A binder for this site on the archaeal Roadblock/LAMTOR2 domain-containing protein faces a mixed chemical problem. The surface is largely helical, and its hydrophobic side chains lie among acidic and basic ones, whose charges are costly to bury without a partner. Every structure and binding outcome described here is computed rather than measured.

Target sequence: MTTIEMLEEILDDLKHIGGIEASAVASRDGLLICSNVSRKLQAETFAAMSATMLGAAETATAELGKGVPDRIIVESKNGKLIATGAGSKALLLVMARPNAGLGLILVEVAKASQKIKEILE

Starting nanobody (VHH) sequence: QVQLQESGGGLVQPGGSLRLSCAASGFTVSDYLMSWVRQAPGEGREWVSSIFSTDGSTYYADSVKGRFTIARDNVKNTLYLLMDSLKSDDTAVYYCARRYINLDGKASWGQGTQVTVSS

Co-folded model of the target and the binder:
């Protein structure tokens, strides 16, 4: 099983969590590594924009003395986006339904991000 | 100093069972992703199974799913591979490894234990 195939298994496991629609792994520069997002262009856009948002958040928290952010959560009427670091080399990105139970999702996303770190570092 | 010592291999008939052990020293098994890898004569190394440190989740190669179980005993600092329903294709030297195989160049390997499945 290749590195990409193992990452895909981790993402597939996340899909079994209620409320998670899709997820992706990206480099810190916003380059897509793998995803189960149905359209590749959407996945690439998600990766690039999430890296930009997280970079801005890191700048903001550093300027305000709040350290390194754990994650970004974007809530909209029709869904939730979650971006979190997965070690020094990668990001884990998740799309969730608007009615998803955020608490369980955040616990499982944290576990998945640590597994991604274990594979890539 | 990191050391891994595999044991428990042997000769078994098809359909038989074995339990492989990997005693670890110099590190704590539960702090790392741990893997089993095998190498049949004249072939490259094949990843068999891994267990993640994070939550103990396990993953298996398609060729062994449903027949093999990876486990760890944190008290004894030991990794196990429980092999059931063995087939001749499972004949190989089995190695345990710290970290994921062949992907970061940092994997530490044991000396291996021979498993032979023949009638």
């Amino acid at each position: 099983m290749t590195t990409i195939e193992m990452l895909e298994e981790i993402l597939d496991d996340l899909k079994h969590i209620g409320g998670i629609e899709a997820s992706a792994v990206a480099s810190r520069d916003g380059l897509l590594i793998c995803s189960n997002v149905s359209r590749k262009l959407q996945a690439e856009t998600f990766a690039a924009m999430s890296a930009t948002m997280l970079g801005a958040a890191e700048t903001a928290t550093a300027e305000l003395g709040k350290g390194v952010p754990d994650r970004i959560i974007v809530e909209s009427k029709n869904g939730k986006l979650i971006a979190t670091g997965a070690g020094s080399k990668a990001l884990l990105l998740v799309m969730a339904r608007p009615n998803a139970g955020l608490g369980l999702i955040l616990v499982e996303v944290a576990k998945a991000s640590q597994k991604i770190k274990e594979i890539l570092e | 100093q990191v050391q891994l010592q595999e044991s428990g291999g042997g000769l078994v008939q098809p359909g038989g069972s074995l339990r492989l052990s990997c005693a670890a020293s110099g590190f704590t098994v539960s702090d790392y992703l741990m893997s089993w890898v095998r190498q049949a004569p004249g072939e490259g190394r094949e990843w068999v199974s891994s267990i993640f440190s994070t939550d103990g989740s396990t993953y298996y190669a398609d060729s062994v799913k449903g027949r093999f179980t990876i486990a760890r005993d944190n008290v004894k600092n030991t990794l196990y591979l429980l092999m059931d329903s063995l087939k001749s294709d499972d004949t190989a030297v089995y190695y345990c490894a710290r970290r994921y195989i062949n992907l970061d160049g940092k994997a530490s390997w044991g000396q291996g234990t021979q498993v032979t499945v023949s009638s």

Numbering is sequential along each chain and follows no antibody scheme. The starting design meets the target through all three CDR loops and framework residue W47. It is the first lead, and each mutant is made from and compared with the current lead.

S53K changes a CDR2 serine that hydrogen-bonds to target E118 through both backbone and side chain. Predicted binding after S53K is stronger, and the edit is kept. The lysine preserves the backbone bond and lies against E118, where its positive charge may complement the acid, although no salt bridge appears.

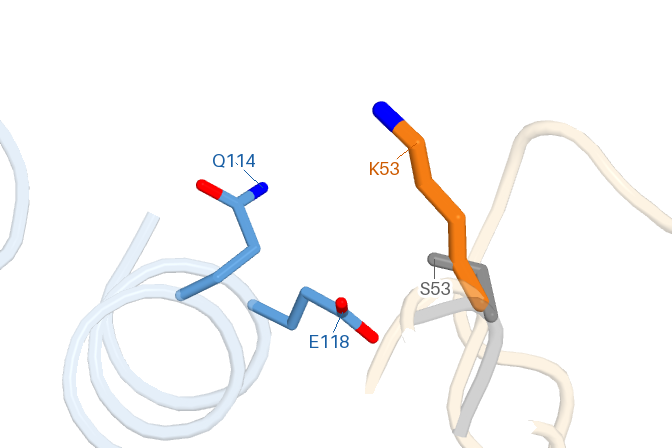
S53K beside target Q114 and E118, with the old side chain gray, the new one orange and target residues blue. These views use one predicted model apiece and draw its polar contacts as dashes; some don't hold up in repeat predictions, and the text doesn't count them.

D55W replaces a CDR2 aspartate that rests against target K115 and forms a salt bridge with it. The predicted outcome is a large loss of affinity. No reliable binding mode emerges, plausibly because tryptophan removes the charge pairing and adds considerable bulk.

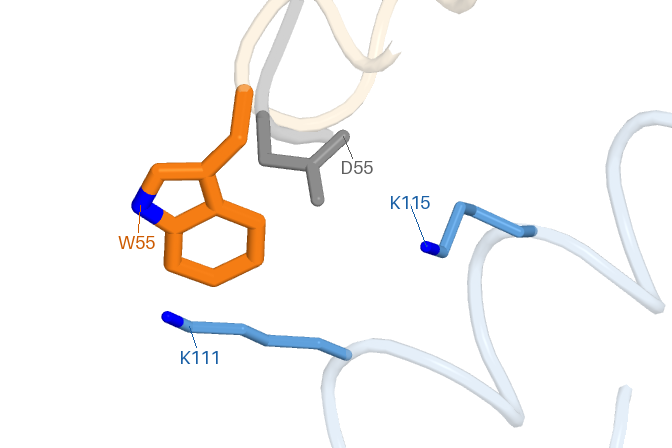
D55W beside target K111 and K115.

R99G removes a CDR3 side chain that only grazes target E121. Against the current lead, this mutant wins on predicted affinity and takes its place. The glycine makes no lasting contact, and binder Y100 loses its packing against target T3. These contacts do not explain the gain.

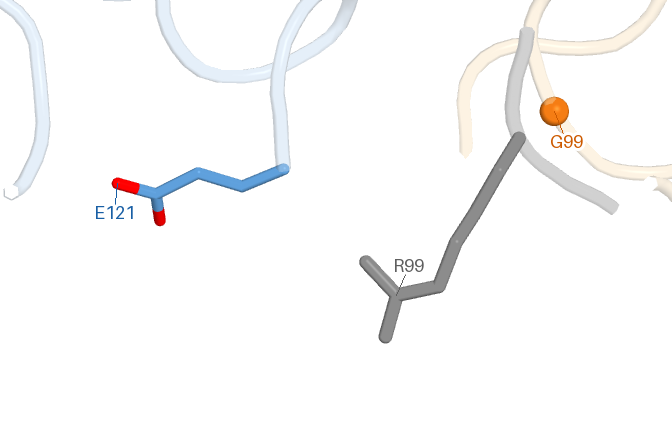
R99G near target E121.

L103S alters a CDR3 leucine that has no persistent contact with the target. With serine in place, the target is predicted to be engaged about as well as before, and the lead is unchanged. The serine merely brushes target I119, which suggests a peripheral position.

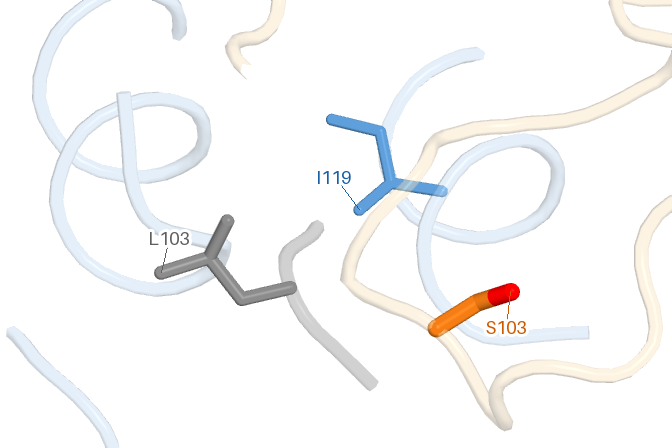
L103S near target I119, with the old binder superimposed on the new pose.

L33N acts in CDR1, where the leucine lies against target E118. For this mutant, computed affinity declines sharply. The complex cannot be modelled with confidence. Since asparagine is similar in size but polar, the loss of nonpolar packing is a likely cause.

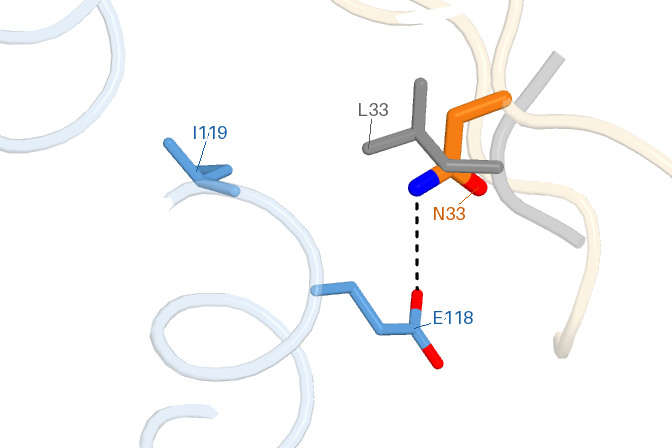
L33N beside target E118 and I119.

Y59R+Y100F+L103S+G105R spans CDR2 and CDR3. Binder Y59 touches target M6, E9 and D13, hydrogen-bonding to the last. Binder Y100 bonds to the backbone of target M1 and T2 and packs against T2 and M6, while L103 and G105 have no steady partners. Predicted binding after these edits is stronger, and all are carried forward.

R59 forms salt bridges with target E9 and D13 and still touches M6, though it lies near the like charge of K115. F100 gives up the hydrogen bonds and nestles against target T2, T3, M6 and I119. S103 stays free, and R105 skims target L120 and E121. Charge pairing and hydrophobic packing could both help, but this mutant cannot separate them.

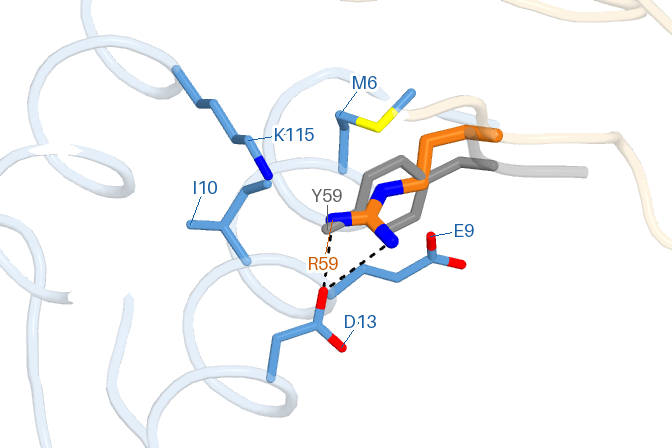
Y59R among target M6, E9, I10, D13 and K115.

L33R+S57Q+N102Y+R105S involves every CDR. In the lead, L33 contacts target E118 and I119, S57 in CDR2 hydrogen-bonds to target K115, N102 in CDR3 bonds to the backbone of target M1, and R105 skims the target's C-terminus. The prediction is a large loss of affinity, with no dependable pose. Placing a charge at position 33 is one possible cause, but no edit is isolated.

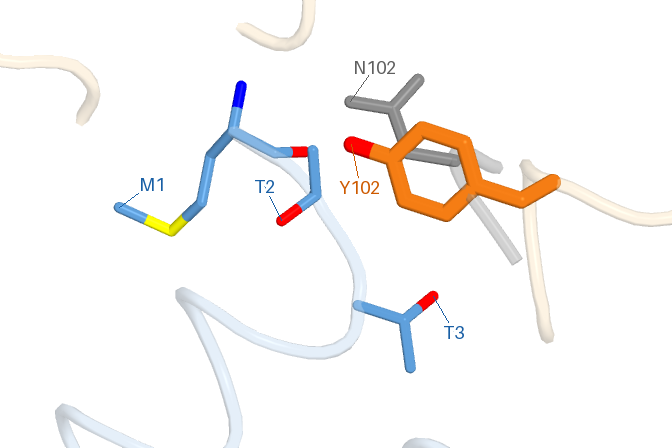
N102Y near target M1, T2 and T3, with the mutant superimposed on the earlier pose.

R105D reverses the charge of the CDR3 residue that lightly touches target L120 and E121. The mutant roughly ties with the current lead on predicted affinity and is not adopted. The aspartate finds no stable partner, so charge here seems to matter little.

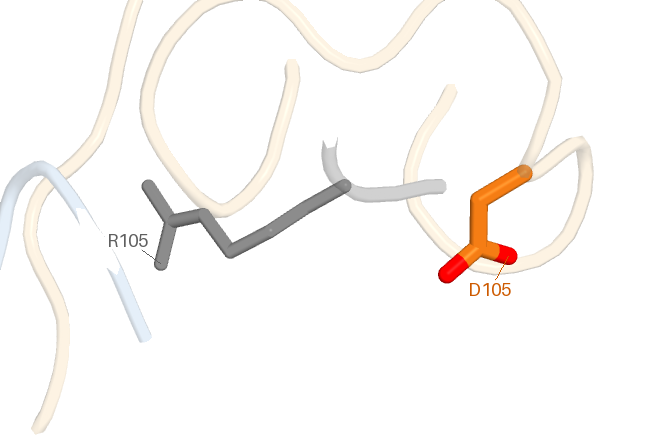
R105D, with the old binder superimposed on the new pose.

F52N+K53Y+T54R+N102I falls mostly in CDR2. Binder F52 packs against target I10, K115, E118 and I119. K53 and T54 hydrogen-bond to target E118, T54 also touches target K111 and Q114, and N102 bonds to target M1. With these edits in place, modelled engagement is far worse, and the binder has no trustworthy placement. Lost aromatic packing or an arginine beside the target's lysines could contribute, as could the other edits.

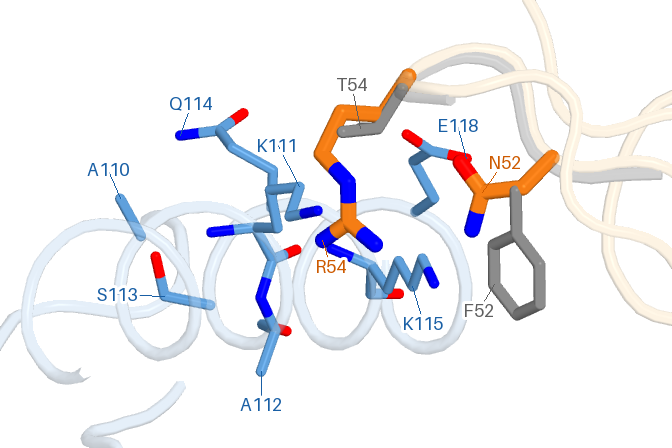
T54R and F52N near target K111, Q114, K115 and E118, with the mutant superimposed on the earlier pose.

T54W enlarges the CDR2 threonine that touches target K111 and Q114 and bonds to E118 through backbone and hydroxyl. Predicted affinity declines steeply. Tryptophan retains the packing and the backbone bond, but the side-chain bond is gone. Binder F52 also loses target I10, while F100 gains target M1. A small hydroxyl donor probably suits the E118 carboxylate in a way that a large ring cannot.

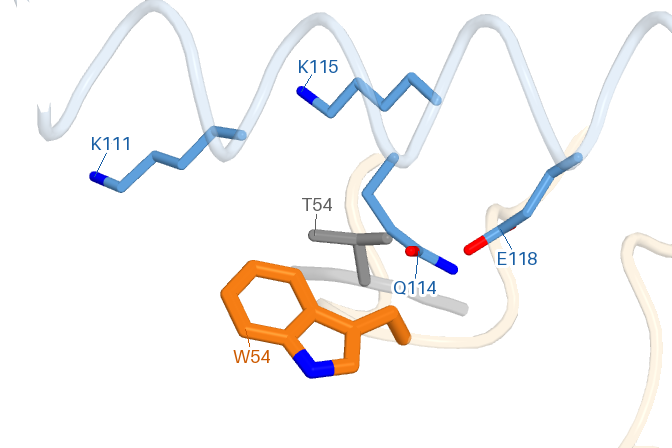
T54W beside target K111, Q114, K115 and E118.

S57M replaces the CDR2 serine that hydrogen-bonds to target K115. Computed binding after S57M is about the same, and serine stays. The methionine and binder D55 now pack against K115, binder R59 is no longer close to that charge, and F52 loses target I10. These changes may offset one another.

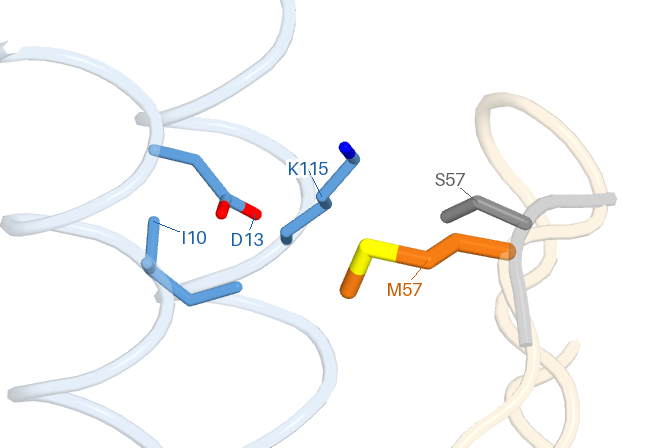
S57M near target I10, D13 and K115.

L33Q+T54N+F100T+S103D changes the leucine on target E118 and I119, the threonine bonded to E118, the phenylalanine on target T2, T3, M6 and I119, and a serine without a partner. The predicted outcome is a large loss of affinity. No convincing complex forms, perhaps because so much nonpolar surface is removed, although the individual effects are unresolved.

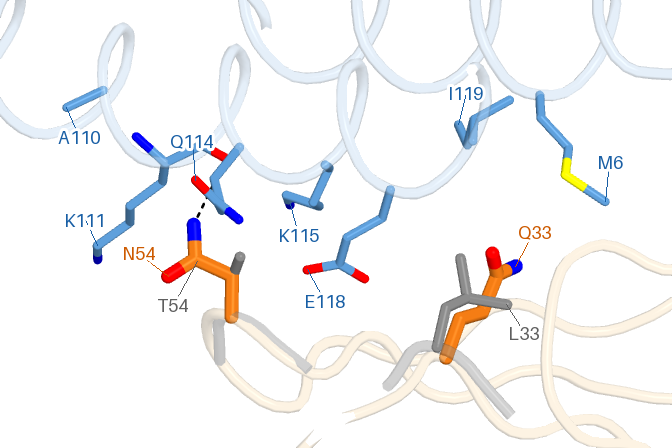
T54N and L33Q near target M6, K111, Q114, K115, E118 and I119.

R105I puts a hydrophobic residue in CDR3 where arginine grazes target L120 and E121. Against the current lead, it approximately ties on computed affinity and is not kept. Like aspartate, isoleucine makes no sustained contact, again suggesting that this side chain contributes little.

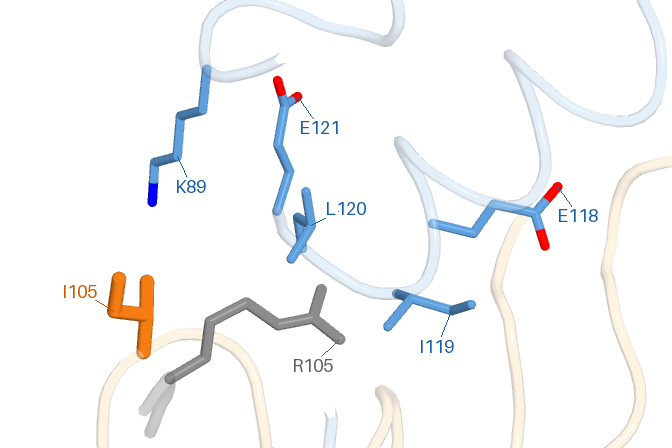
R105I near target K89 and E118 through E121.

R59Q neutralizes the CDR2 arginine that touches target M6 and pairs with E9 and D13. With glutamine in place, the target is predicted to be engaged far less well. The M6 contact remains, along with a hydrogen bond to D13, but the salt bridges disappear. A neutral amide apparently replaces neither arginine's charge nor the broader packing of the original tyrosine.

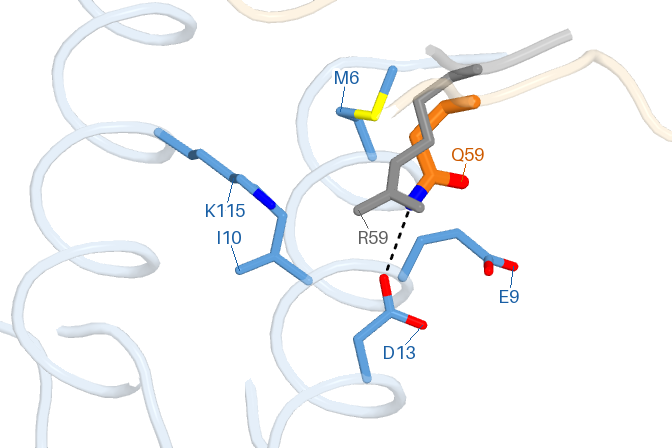
R59Q among target M6, E9, I10, D13 and K115.

R59A shortens the same arginine, the partner of target E9 and D13, to a methyl group. For this mutant, expected affinity declines greatly. Alanine still touches target M6, and binder K65 forms a salt bridge with target E9. That substitute seems insufficient, supporting a role for arginine in reaching both acids.

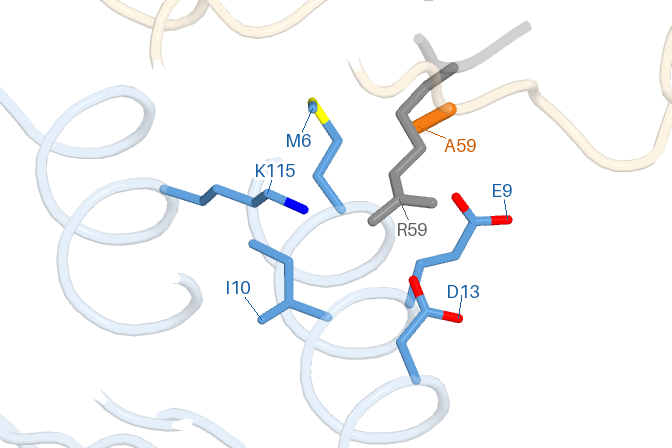
R59A among target M6, E9, I10, D13 and K115.

N102H exchanges the CDR3 asparagine that bonds to the backbone of target M1. Predicted binding afterward is essentially the same, and the lead stands. Histidine holds no steady contact, so this bond to the end of the target chain is probably worth little.

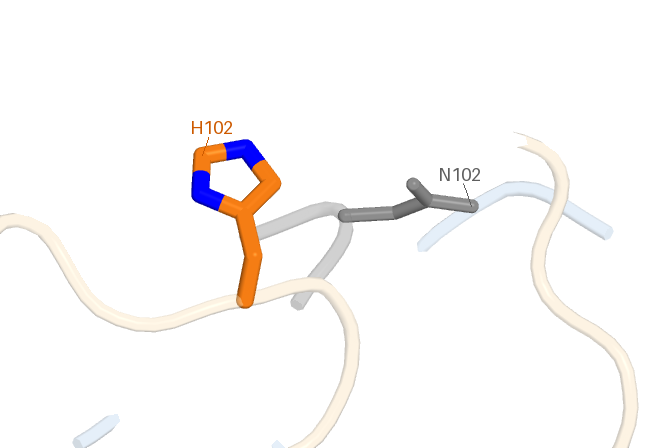
N102H, with the old binder superimposed on the new pose.

L33Y introduces an aromatic ring where the CDR1 leucine meets target E118 and I119. The computed outcome is a large loss of affinity. Tyrosine touches E118 but not I119, and binder F100 loses target T2. Together with L33N, this suggests that both shape and nonpolar character matter here.

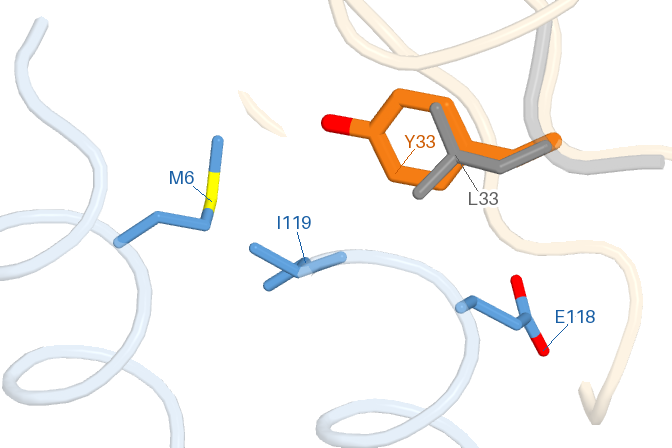
L33Y beside target M6, E118 and I119.

K53H replaces the CDR2 lysine whose backbone bonds to target E118. Against the current lead, the mutant loses heavily on predicted affinity, and its placement is uncertain. A backbone contact alone does not explain this. The ring may disturb a loop that accommodates small serine or flexible lysine.

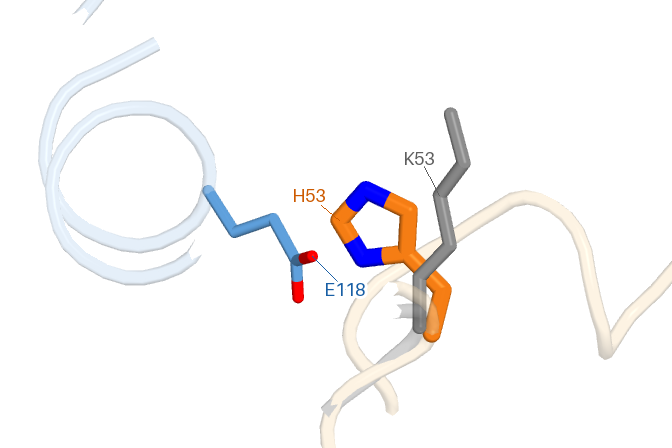
K53H beside target E118, with the mutant superimposed on the earlier pose.

L33K+D55W+R59G+R105V changes the leucine on target E118 and I119, the aspartate paired with target K115, the arginine paired with target E9 and D13, and the arginine skimming the target's C-terminus. With these edits in place, predicted engagement is far worse, and no credible pose results. This agrees with the costly single edits at positions 33, 55 and 59, without showing which dominates.

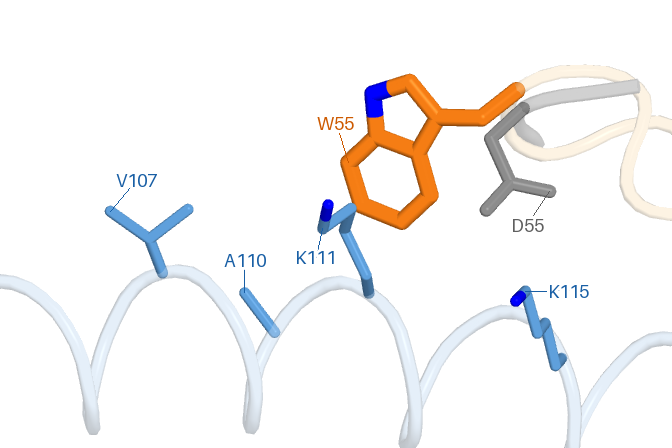
D55W near target V107, A110, K111 and K115, with the mutant superimposed on the earlier pose.

The best design overall carries S53K+Y59R+R99G+Y100F+L103S+G105R. It is predicted to bind far better than the starting nanobody, and its interface is modelled with confidence.

Final sequence: QVQLQESGGGLVQPGGSLRLSCAASGFTVSDYLMSWVRQAPGEGREWVSSIFKTDGSTRYADSVKGRFTIARDNVKNTLYLLMDSLKSDDTAVYYCARGFINSDRKASWGQGTQVTVSS

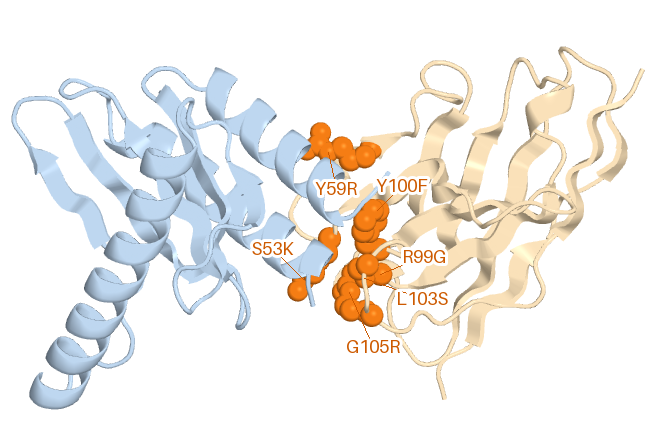
The whole final complex, with the target pale blue, the binder pale orange and side chains that differ from the start as orange spheres.

The predictions favor a binder whose CDR2 answers the target's charges individually: arginine at 59 for target E9 and D13, aspartate at 55 for target K115, and threonine at 54 to join the backbone of 53 and 54 in bonding to target E118. Lysine is the best residue tried at 53. Nonpolar packing comes from binder L33, W47, F52 and F100, which together cover target M6, I10 and I119, although only L33 is tested on its own.

In CDR3, the predictions prefer glycine to arginine at 99, for reasons the contacts leave open. Binder positions 57, 102, 103 and 105 tolerate the single edits tried. The changes to avoid, on this computed evidence, are rings at 33, 53, 54 or 55, a polar replacement for L33, and removal of the positive charge at 59.